A glutamate near the end of a helix marks the site where an antibody Fv is modelled against its target, a putative acyltransferase from the Terrabacteria group. All structures and effects on binding described here are computed predictions, not measurements.

Target sequence: MMIRPARVEDIPKMCNLMFQLTQHEISHRDMENRLNFVNESPFDFLYVCEEKSNIVGVLGFRIRENIEEVSKYGEISVIVVDLENRGKGIGRYLMNYAEQLAKEHGCVGTWLVSGFGREEEAHKFYKQLGYEITGYRFVKRN

Starting Fv: VH: QITLKESGPTLVKPTQTLTLTCTVSGFSLTDYGVNWIRQPPGKALEWLGVIKMKGTKNYNAAFMSRLTITKDNSKNQVVLTMNNMDPVDTATYYCARSEGAIALTGIAYWGQGTLVTVSS VL: DIQMTQSPSSLSASVGDRVTITCKASQDINNNLAWYQQKPGKAPKLLIYDASSRYTGVPDRFSGSGYGTDFTFTISSLQPEDIATYFCQQYYNLPLTFGQGTKLEIK

The predicted pose of the binder on its target:
Amino acid sequence: MMIRPARVEDIPKMCNLMFQLTQHEISHRDMENRLNFVNESPFDFLYVCEEKSNIVGVLGFRIRENIEEVSKYGEISVIVVDLENRGKGIGRYLMNYAEQLAKEHGCVGTWLVSGFGREEEAHKFYKQLGYEITGYRFVKRN
Amino acid sequence: QITLKESGPTLVKPTQTLTLTCTVSGFSLTDYGVNWIRQPPGKALEWLGVIKMKGTKNYNAAFMSRLTITKDNSKNQVVLTMNNMDPVDTATYYCARSEGAIALTGIAYWGQGTLVTVSS
Amino acid sequence: DIQMTQSPSSLSASVGDRVTITCKASQDINNNLAWYQQKPGKAPKLLIYDASSRYTGVPDRFSGSGYGTDFTFTISSLQPEDIATYFCQQYYNLPLTFGQGTKLEIK
């Protein structure tokens, strides 16, 4: 298994994995625009996990500077493992990669948002990795 | 084929500034970082620093006051500048790329190294 | 900084011998440890990563084990071409730090 920066040839599989994650379709053009945004941003990263030339996972990562104190966090902005490849430790591999990336950028930790719904499995997974629930995300749509 | 090659002067006088260039091939500097690592004769390797894919840097605190790492993505070049050289800085200097795209991993690709001697 | 201490500093062994080198980290580094072979005048060669995984093309006589602070590197049957210095490297935190090396000779 190898984690590397996402490339334009990964777009079809990345779109499939985003659909697995969100149940919403994203076009190849929109994914390409997101990849271009990430490539130009100093604070945003997009990786794929590759196994024998097959894309089996996606990791999005952001460096979040704090205003209220002199520190920053690594945000895991997206994490998804292909349904047909679950149970092989790919999720733990992606989480470890994100945590190492946070450390090398001087982040004081990593965080993520896990939605409601079928949270039992996701919460157990993150708690086993040492994550704690610390708050709520409030959203107001325009 | 992934390659890295160090070039620059092999003899430097005390107090002078060392400038070494690492020329890379087979990968993009926009996708991977490049480390500078040195080895004094008969001694352990010392990590000097890394310039990462986004252009941010990490330096070893022991060298940070006199060390600068820069890159030019379009020329496939990474440049090490080290000020105020001293005879204790005599070492073989390597540029190297990690196995993965992050700095906190094993180092799979090394240049051949260049010996820099600091003497009068 | 995380200090890496190797033992022994030098070792003589015969062809066919089992060789064991140890590396101790000054703090818990999980499995974030690599082993290298370096021959005189050459760049280091990555042999083992993640404490126990062989890098591509590395013969299966080379192996590693350990987790936390205590790590072991083993050559199961020493070959003449294995004359080199071997060293460990942690990548748990920056700065990356290396063991002082073990010089292996054939007697």
């Amino acid at each position: 298994m190898m984690i590397r920066p996402a490339r334009v040839e990964d777009i079809p599989k990345m779109c499939n994995l985003m659909f697995q994650l969100t149940q919403h379709e994203i076009s190849h053009r929109d994914m390409e625009n997101r990849l271009n945004f990430v490539n130009e941003s100093p604070f945003d990263f997009l990786y794929v996990c590759e196994e024998k030339s097959n894309i089996v996972g996606v990791l999005g990562f952001r460096i979040r500077e704090n205003i209220e104190e002199v520190s920053k966090y690594g945000e895991i902005s997206v994490i998804v493992v292909d349904l047909e490849n679950r149970g092989k430790g790919i999720g733990r591999y992606l989480m470890n990669y994100a945590e190492q990336l946070a450390k090398e950028h001087g982040c004081v930790g990593t965080w993520l948002v896990s939605g409601f719904g079928r949270e039992e499995e996701a919460h157990k997974f993150y708690k086993q990795l040492g994550y704690e629930i610390t708050g709520y995300r409030f959203v107001k749509r325009n | 084929q992934i390659t890295l090659k160090e070039s620059g002067p092999t003899l430097v006088k005390p107090t002078q500034t060392l400038t070494l260039t690492c020329t890379v091939s087979g990968f993009s500097l926009t996708d991977y970082g490049v480390n500078w690592i040195r080895q004094p004769p008969g001694k352990a390797l010392e990590w000097l620093g890394v310039i990462k894919m986004k252009g941010t840097k990490n330096y070893n605190a022991a060298f940070m006051s006199r060390l600068t790492i820069t890159k030019d993505n379009s020329k496939n070049q990474v440049v090490l500048t080290m000020n105020n050289m001293d005879p204790v800085d005599t070492a073989t200097y390597y540029c190297a790329r990690s196995e993965g795209a992050i700095a906190l991993t094993g180092i799979a690709y090394w240049g051949q190294g260049t010996l820099v001697t600091v003497s009068s | 900084d995380i200090q890496m201490t190797q033992s022994p500093s030098s070792l003589s062994a015969s062809v066919g011998d089992r060789v064991t080198i140890t590396c101790k980290a000054s703090q818990d580094i999980n499995n974030n440890l690599a082993w290298y072979q370096q021959k005189p005048g050459k760049a280091p060669k990555l042999l083992i990563y993640d404490a126990s995984s062989r890098y591509t093309g590395v013969p299966d006589r080379f192996s590693g084990s350990g987790y936390g602070t205590d790590f072991t590197f083993t050559i199961s049957s020493l070959q003449p071409e294995d004359i080199a210095t071997y060293f460990c490297q942690q990548y748990y935190n920056l700065p990356l730090t290396f063991g002082q090396g073990t010089k292996l000779e054939i007697k």

Binder residues carry H: for the heavy chain or L: for the light chain, target residues have no prefix, and numbering is sequential along each chain.

At the start, the backbones of H:Ala103 and H:Leu104 in CDR-H3 hydrogen-bond to that glutamate, Glu104, while H:Ile102 lies along the same helix. In CDR-H2, H:Lys52 and H:Asn58 bond to the Glu104 backbone, and H:Lys54 reaches a separate loop around Pro42. H:Asp31, H:Met53 and H:Ala101 gather at Pro5.

Round 1 combines H:K54M and H:I102L, and the binder is predicted to grip more loosely than the starting design. H:Lys54 normally hydrogen-bonds to the backbones of Val38, Ser41 and Asp44, while H:Ile102 rests against Tyr97, Gln100, Leu101 and Glu104. The variant has no reliable placement. Methionine cannot supply those bonds and leucine branches differently, so either mutation may be responsible.

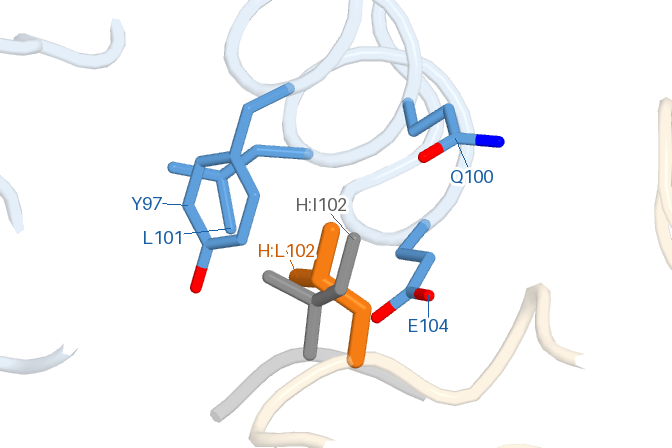
H:I102L beside target Tyr97, Gln100, Leu101 and Glu104, with the old side chain gray, the new one orange and target residues blue. Only one of the repeated predictions is pictured each time, with dashes for its possible hydrogen bonds; a bond that most other predictions lack is treated as absent in the text.

The H:Y32F and H:A101I variant of round 2 is dropped, with weaker predicted binding. H:Tyr32 only grazes Arg4 and H:Ala101 sits against Pro5; where their replacements lie is uncertain. Crowding by isoleucine is plausible, but this round cannot separate it from loss of the tyrosine hydroxyl.

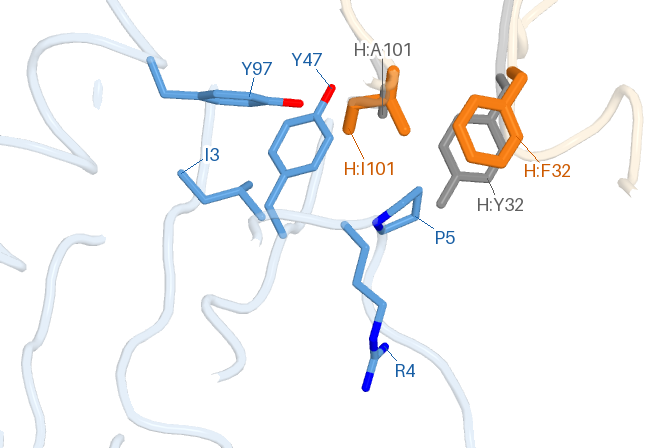
H:A101I and H:Y32F with target Ile3, Arg4, Pro5, Tyr47 and Tyr97.

In round 3, H:K54V and L:N32S together reduce predicted affinity, and the starting design stands. No dependable pose emerges. L:Asn32 has only a glancing contact with Gln100 to lose, so the likelier cause is valine's inability to make the backbone bonds of H:Lys54, although neither mutation is isolated.

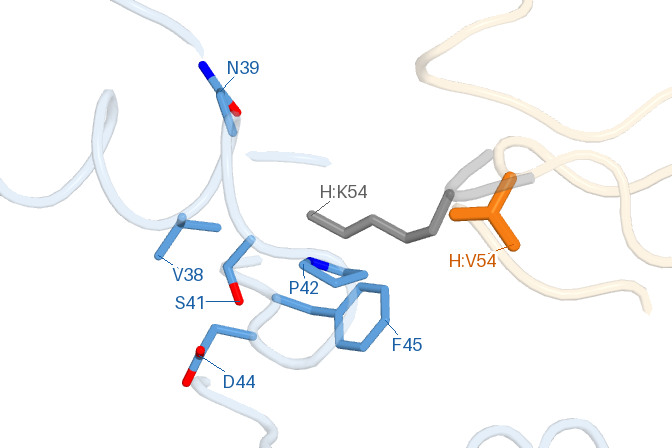
H:K54V with target Val38, Ser41, Pro42, Asp44 and Phe45.

Once L:N32Y is made in round 4, the binder is expected to hold the target more tightly, and it becomes the running best. Where asparagine only brushes Gln100, this CDR-L1 tyrosine packs against it, probably because the broad ring spans the gap. Elsewhere, the L:Tyr91 backbone gains a hydrogen bond to Gln100 and H:Tyr32 settles onto Pro5.

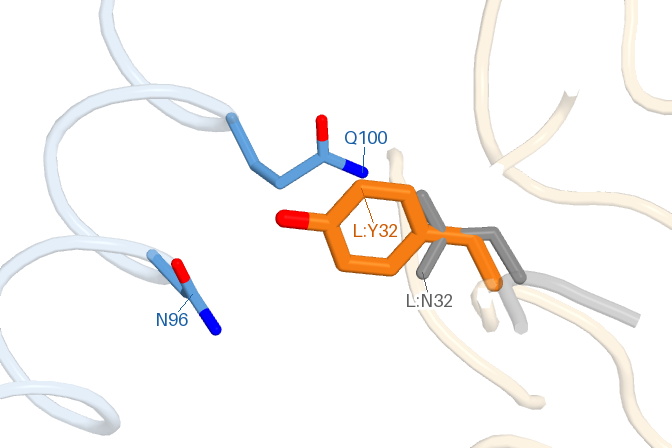
L:N32Y with target Asn96 and Gln100.

The H:E99H variant of round 5 brings no clear predicted gain or loss and is not retained. The CDR-H3 glutamate scarcely reaches Met2, and histidine makes no lasting target contact, which suggests a peripheral position.

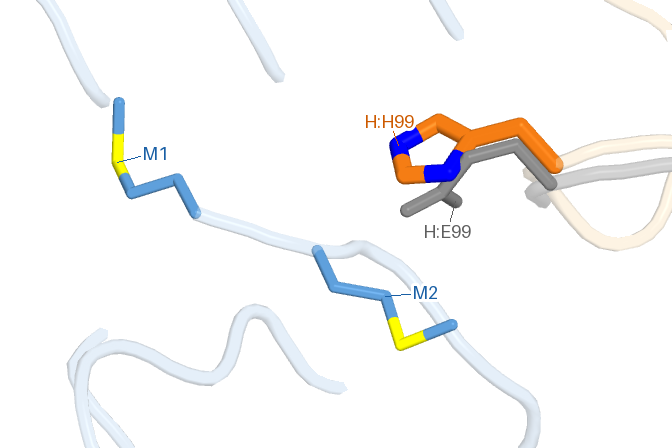
H:E99H with target Met1 and Met2.

In round 6, the H:A103G mutation sharply reduces predicted affinity. H:Ala103 bonds to Glu104 through its backbone, which glycine could also do, yet the variant cannot be placed with confidence. The contacts do not explain this; added flexibility in CDR-H3 is one possibility.

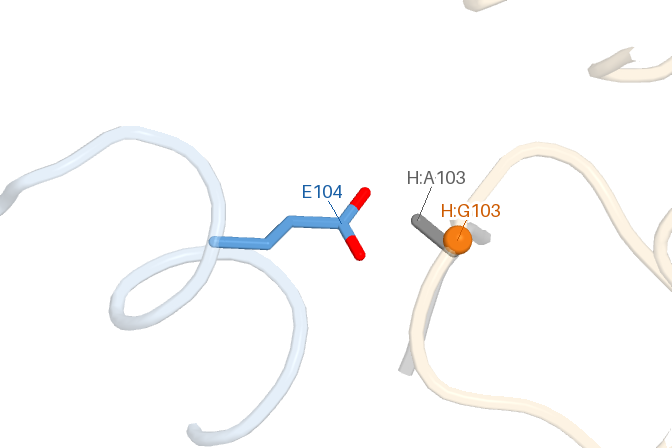
H:A103G with target Glu104.

With H:A101I made alone in round 7, the modelled grip is far looser than that of the running best. Here the alanine lies against Pro5 and its backbone bonds to Tyr97, whereas isoleucine leaves the pose unresolved. The space probably cannot accept a bulky, β-branched side chain, which would also fit round 2.

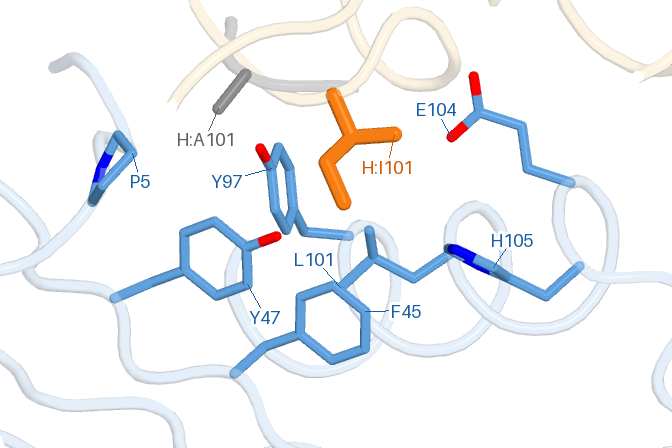
H:A101I with target residues including Pro5, Phe45, Tyr47 and Tyr97.

Round 8's H:L104P variant is discarded, as it is predicted to bind far worse. The leucine covers Gln100, Lys103 and Glu104 and makes a backbone hydrogen bond to Glu104. Proline lacks an amide hydrogen and restricts the backbone, so it probably disrupts both bonding and packing; no trustworthy complex results.

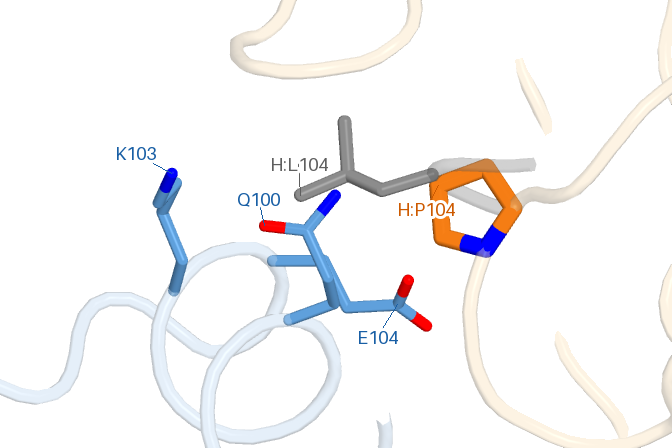
H:L104P laid onto the earlier design's pose, with target Gln100, Lys103 and Glu104.

In round 9, H:Y32I with H:T56Q greatly lowers computed affinity. The CDR-H1 tyrosine rests on Pro5 and H:Thr56 in CDR-H2 lightly touches His105, but the new contacts cannot be assigned. Aromatic rings stack well on proline, so losing that ring may matter, as may the longer glutamine.

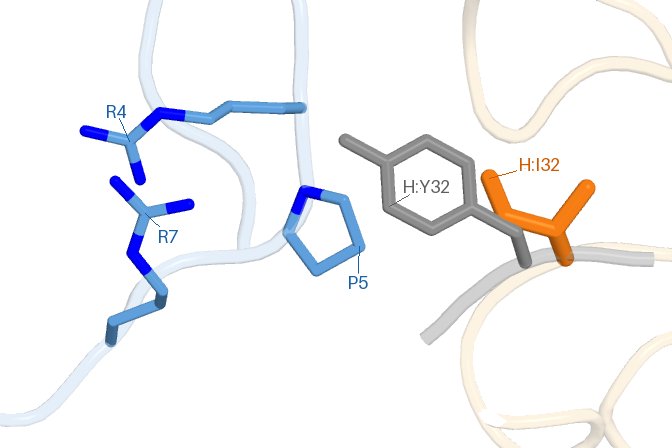
H:Y32I with target Arg4, Pro5 and Arg7.

Once H:A103F is introduced in round 10, the binder is expected to grip far more loosely. Its position becomes uncertain, along with the backbone bond to Glu104. Taken with glycine, this suggests that alanine is small enough to fit while still restraining the loop.

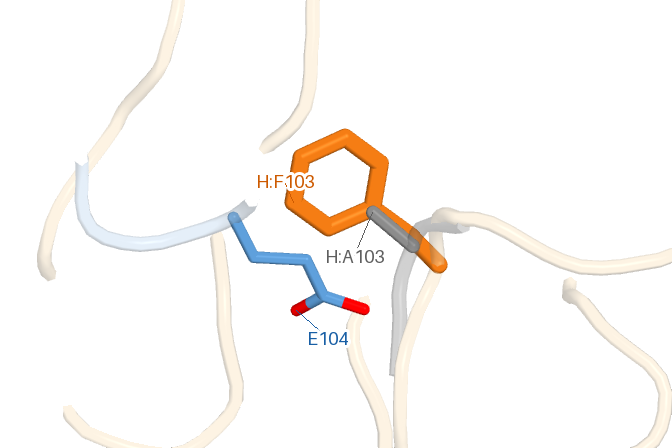
H:A103F with target Glu104.

The H:K54R variant of round 11 is dropped for much weaker predicted binding. Lysine lies across Ser41, Pro42 and Phe45 and bonds to the Val38, Ser41 and Asp44 backbones. Arginine keeps the charge but yields no settled pose, so these carbonyls seem to suit a compact ammonium group better than a wide, flat guanidinium.

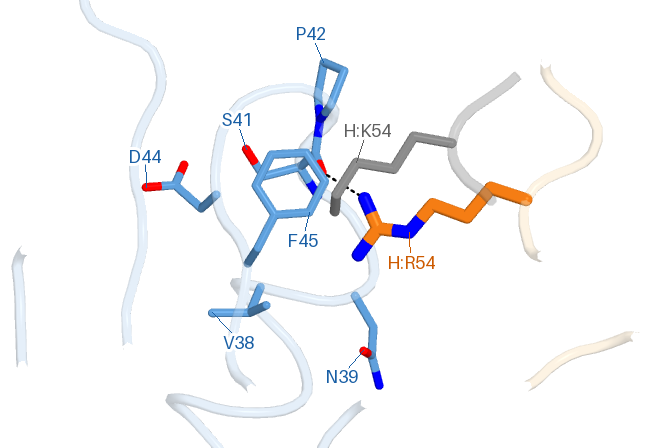
H:K54R with target Val38, Ser41, Pro42, Asp44 and Phe45.

In round 12, H:L104P and L:Y92D strongly reduce predicted affinity. The original backbones bond to Glu104 and Lys103, respectively, and the variant's contacts are unresolved. Proline alone causes a large loss in round 8, so little can be concluded about the CDR-L3 aspartate.

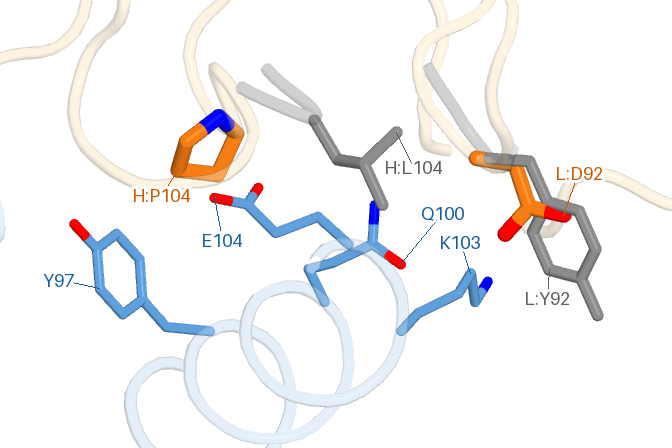
H:L104P and L:Y92D laid onto the earlier design's pose, with target Tyr97, Gln100, Lys103 and Glu104.

With H:G100L in round 13, the binder is predicted to grip more tightly, and the mutation joins L:N32Y in the running best. This CDR-H3 glycine only skims Ile3 and Tyr97, whereas leucine packs against Tyr97. The gain probably comes from covering aromatic surface that glycine leaves open.

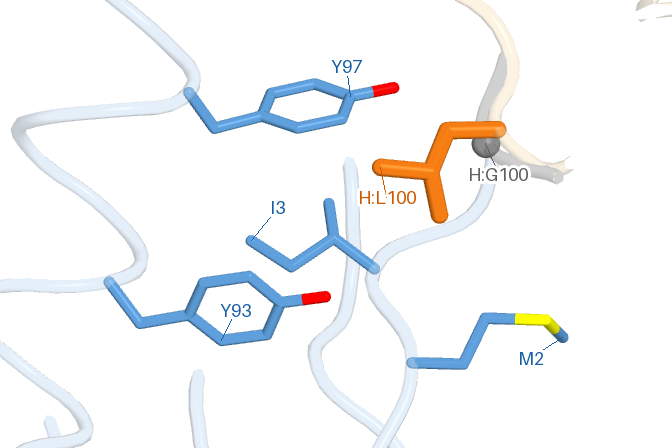
H:G100L with target Met2, Ile3, Tyr93 and Tyr97.

Round 14's H:K52R and L:L94H variant is rejected, with far poorer computed binding. H:Lys52 lies against Glu104 and His105 and hydrogen-bonds to both, while L:Leu94 in CDR-L3 also flanks Glu104. The variant has no credible pose. Either the broader arginine or the more polar histidine could disturb this close fit.

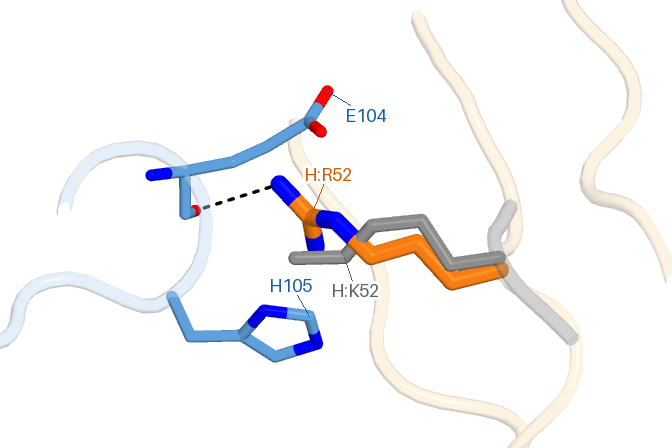
H:K52R with target Glu104 and His105.

In round 15, H:D31W and L:Y92L cut predicted affinity steeply. H:Asp31 in CDR-H1 sits on Pro5 and the L:Tyr92 backbone bonds to Lys103; neither replacement can be located reliably. Tryptophan may crowd Pro5, or leucine may reshape CDR-L3, and the pairing leaves this open.

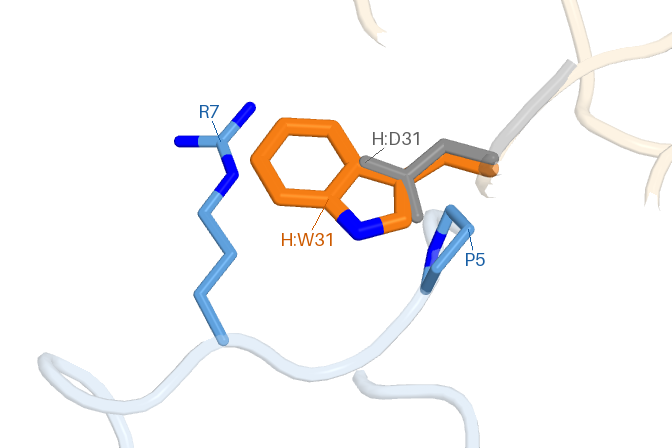
H:D31W with target Pro5 and Arg7.

Once H:K52L and H:M53S are made in round 16, the modelled grip tightens, and both enter the running best. Leucine gives up the lysine's hydrogen bonds but stays against Glu104 and His105, while serine keeps little of the methionine's contact with Phe45. H:Thr56 now packs against His105, and H:Ala103 loses its packing with Glu104. Nonpolar cover appears sufficient at heavy-chain position 52, although neither mutation can be credited alone.

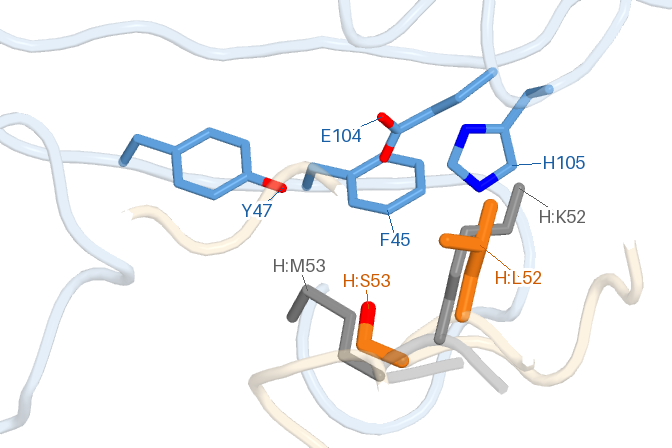
H:K52L and H:M53S with target Phe45, Tyr47, Glu104 and His105.

The H:L104I variant of round 17 is dropped, being predicted to bind far worse. Isoleucine retains the contacts with Lys103 and Glu104 but loses both the packing and the backbone hydrogen bond that leucine makes with Gln100. Branching next to the backbone probably shifts the loop away from that residue.

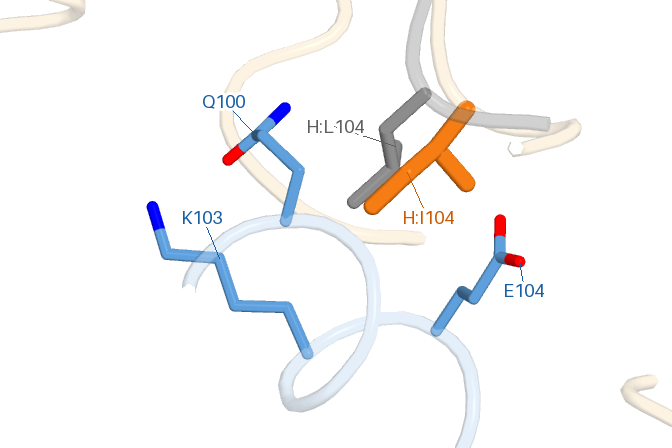
H:L104I with target Gln100, Lys103 and Glu104.

The best design overall comes from round 16 and carries L:N32Y, H:G100L, H:K52L and H:M53S. It is predicted to bind far better than the starting Fv, with a confidently modelled interface.

Final Fv: VH: QITLKESGPTLVKPTQTLTLTCTVSGFSLTDYGVNWIRQPPGKALEWLGVILSKGTKNYNAAFMSRLTITKDNSKNQVVLTMNNMDPVDTATYYCARSELAIALTGIAYWGQGTLVTVSS VL: DIQMTQSPSSLSASVGDRVTITCKASQDINNYLAWYQQKPGKAPKLLIYDASSRYTGVPDRFSGSGYGTDFTFTISSLQPEDIATYFCQQYYNLPLTFGQGTKLEIK

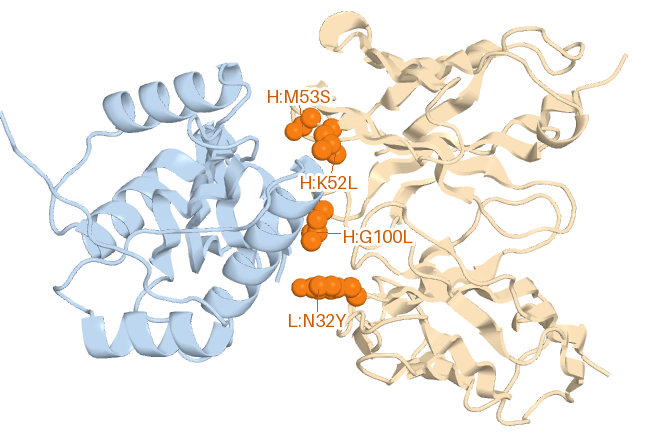
The final complex, with the target pale blue, the binder pale orange and side chains that differ from the start as orange spheres.

The predictions favor a binder that follows the target helix from Tyr97 to His105 closely. CDR-H3 carries much of this interface, with H:Ile102 along the helix, H:Ala103 presenting its backbone to Glu104, and H:Leu104 engaging both Gln100 and Glu104. H:Asn58 and the backbones of L:Tyr91 and L:Tyr92 add hydrogen bonds. Around this core, the favored side chains are aromatic or aliphatic: L:Tyr32 on Gln100, H:Leu100 on Tyr97, and H:Leu52, accompanied by H:Ser53, on Glu104 and His105. Away from the helix, the models favor lysine at H:54 for the backbone carbonyls around Pro42, and a small residue at H:101 beside Pro5, where H:Asp31 and H:Tyr32 also rest.

They disfavor bulk at H:101, glycine or a large ring at H:103, and proline at H:104. Even seemingly conservative exchanges, arginine for H:Lys54 or isoleucine for H:Leu104, carry large predicted costs. Added packing fares best where a small side chain falls just short of the helix and the bonded CDR-H3 core is left intact.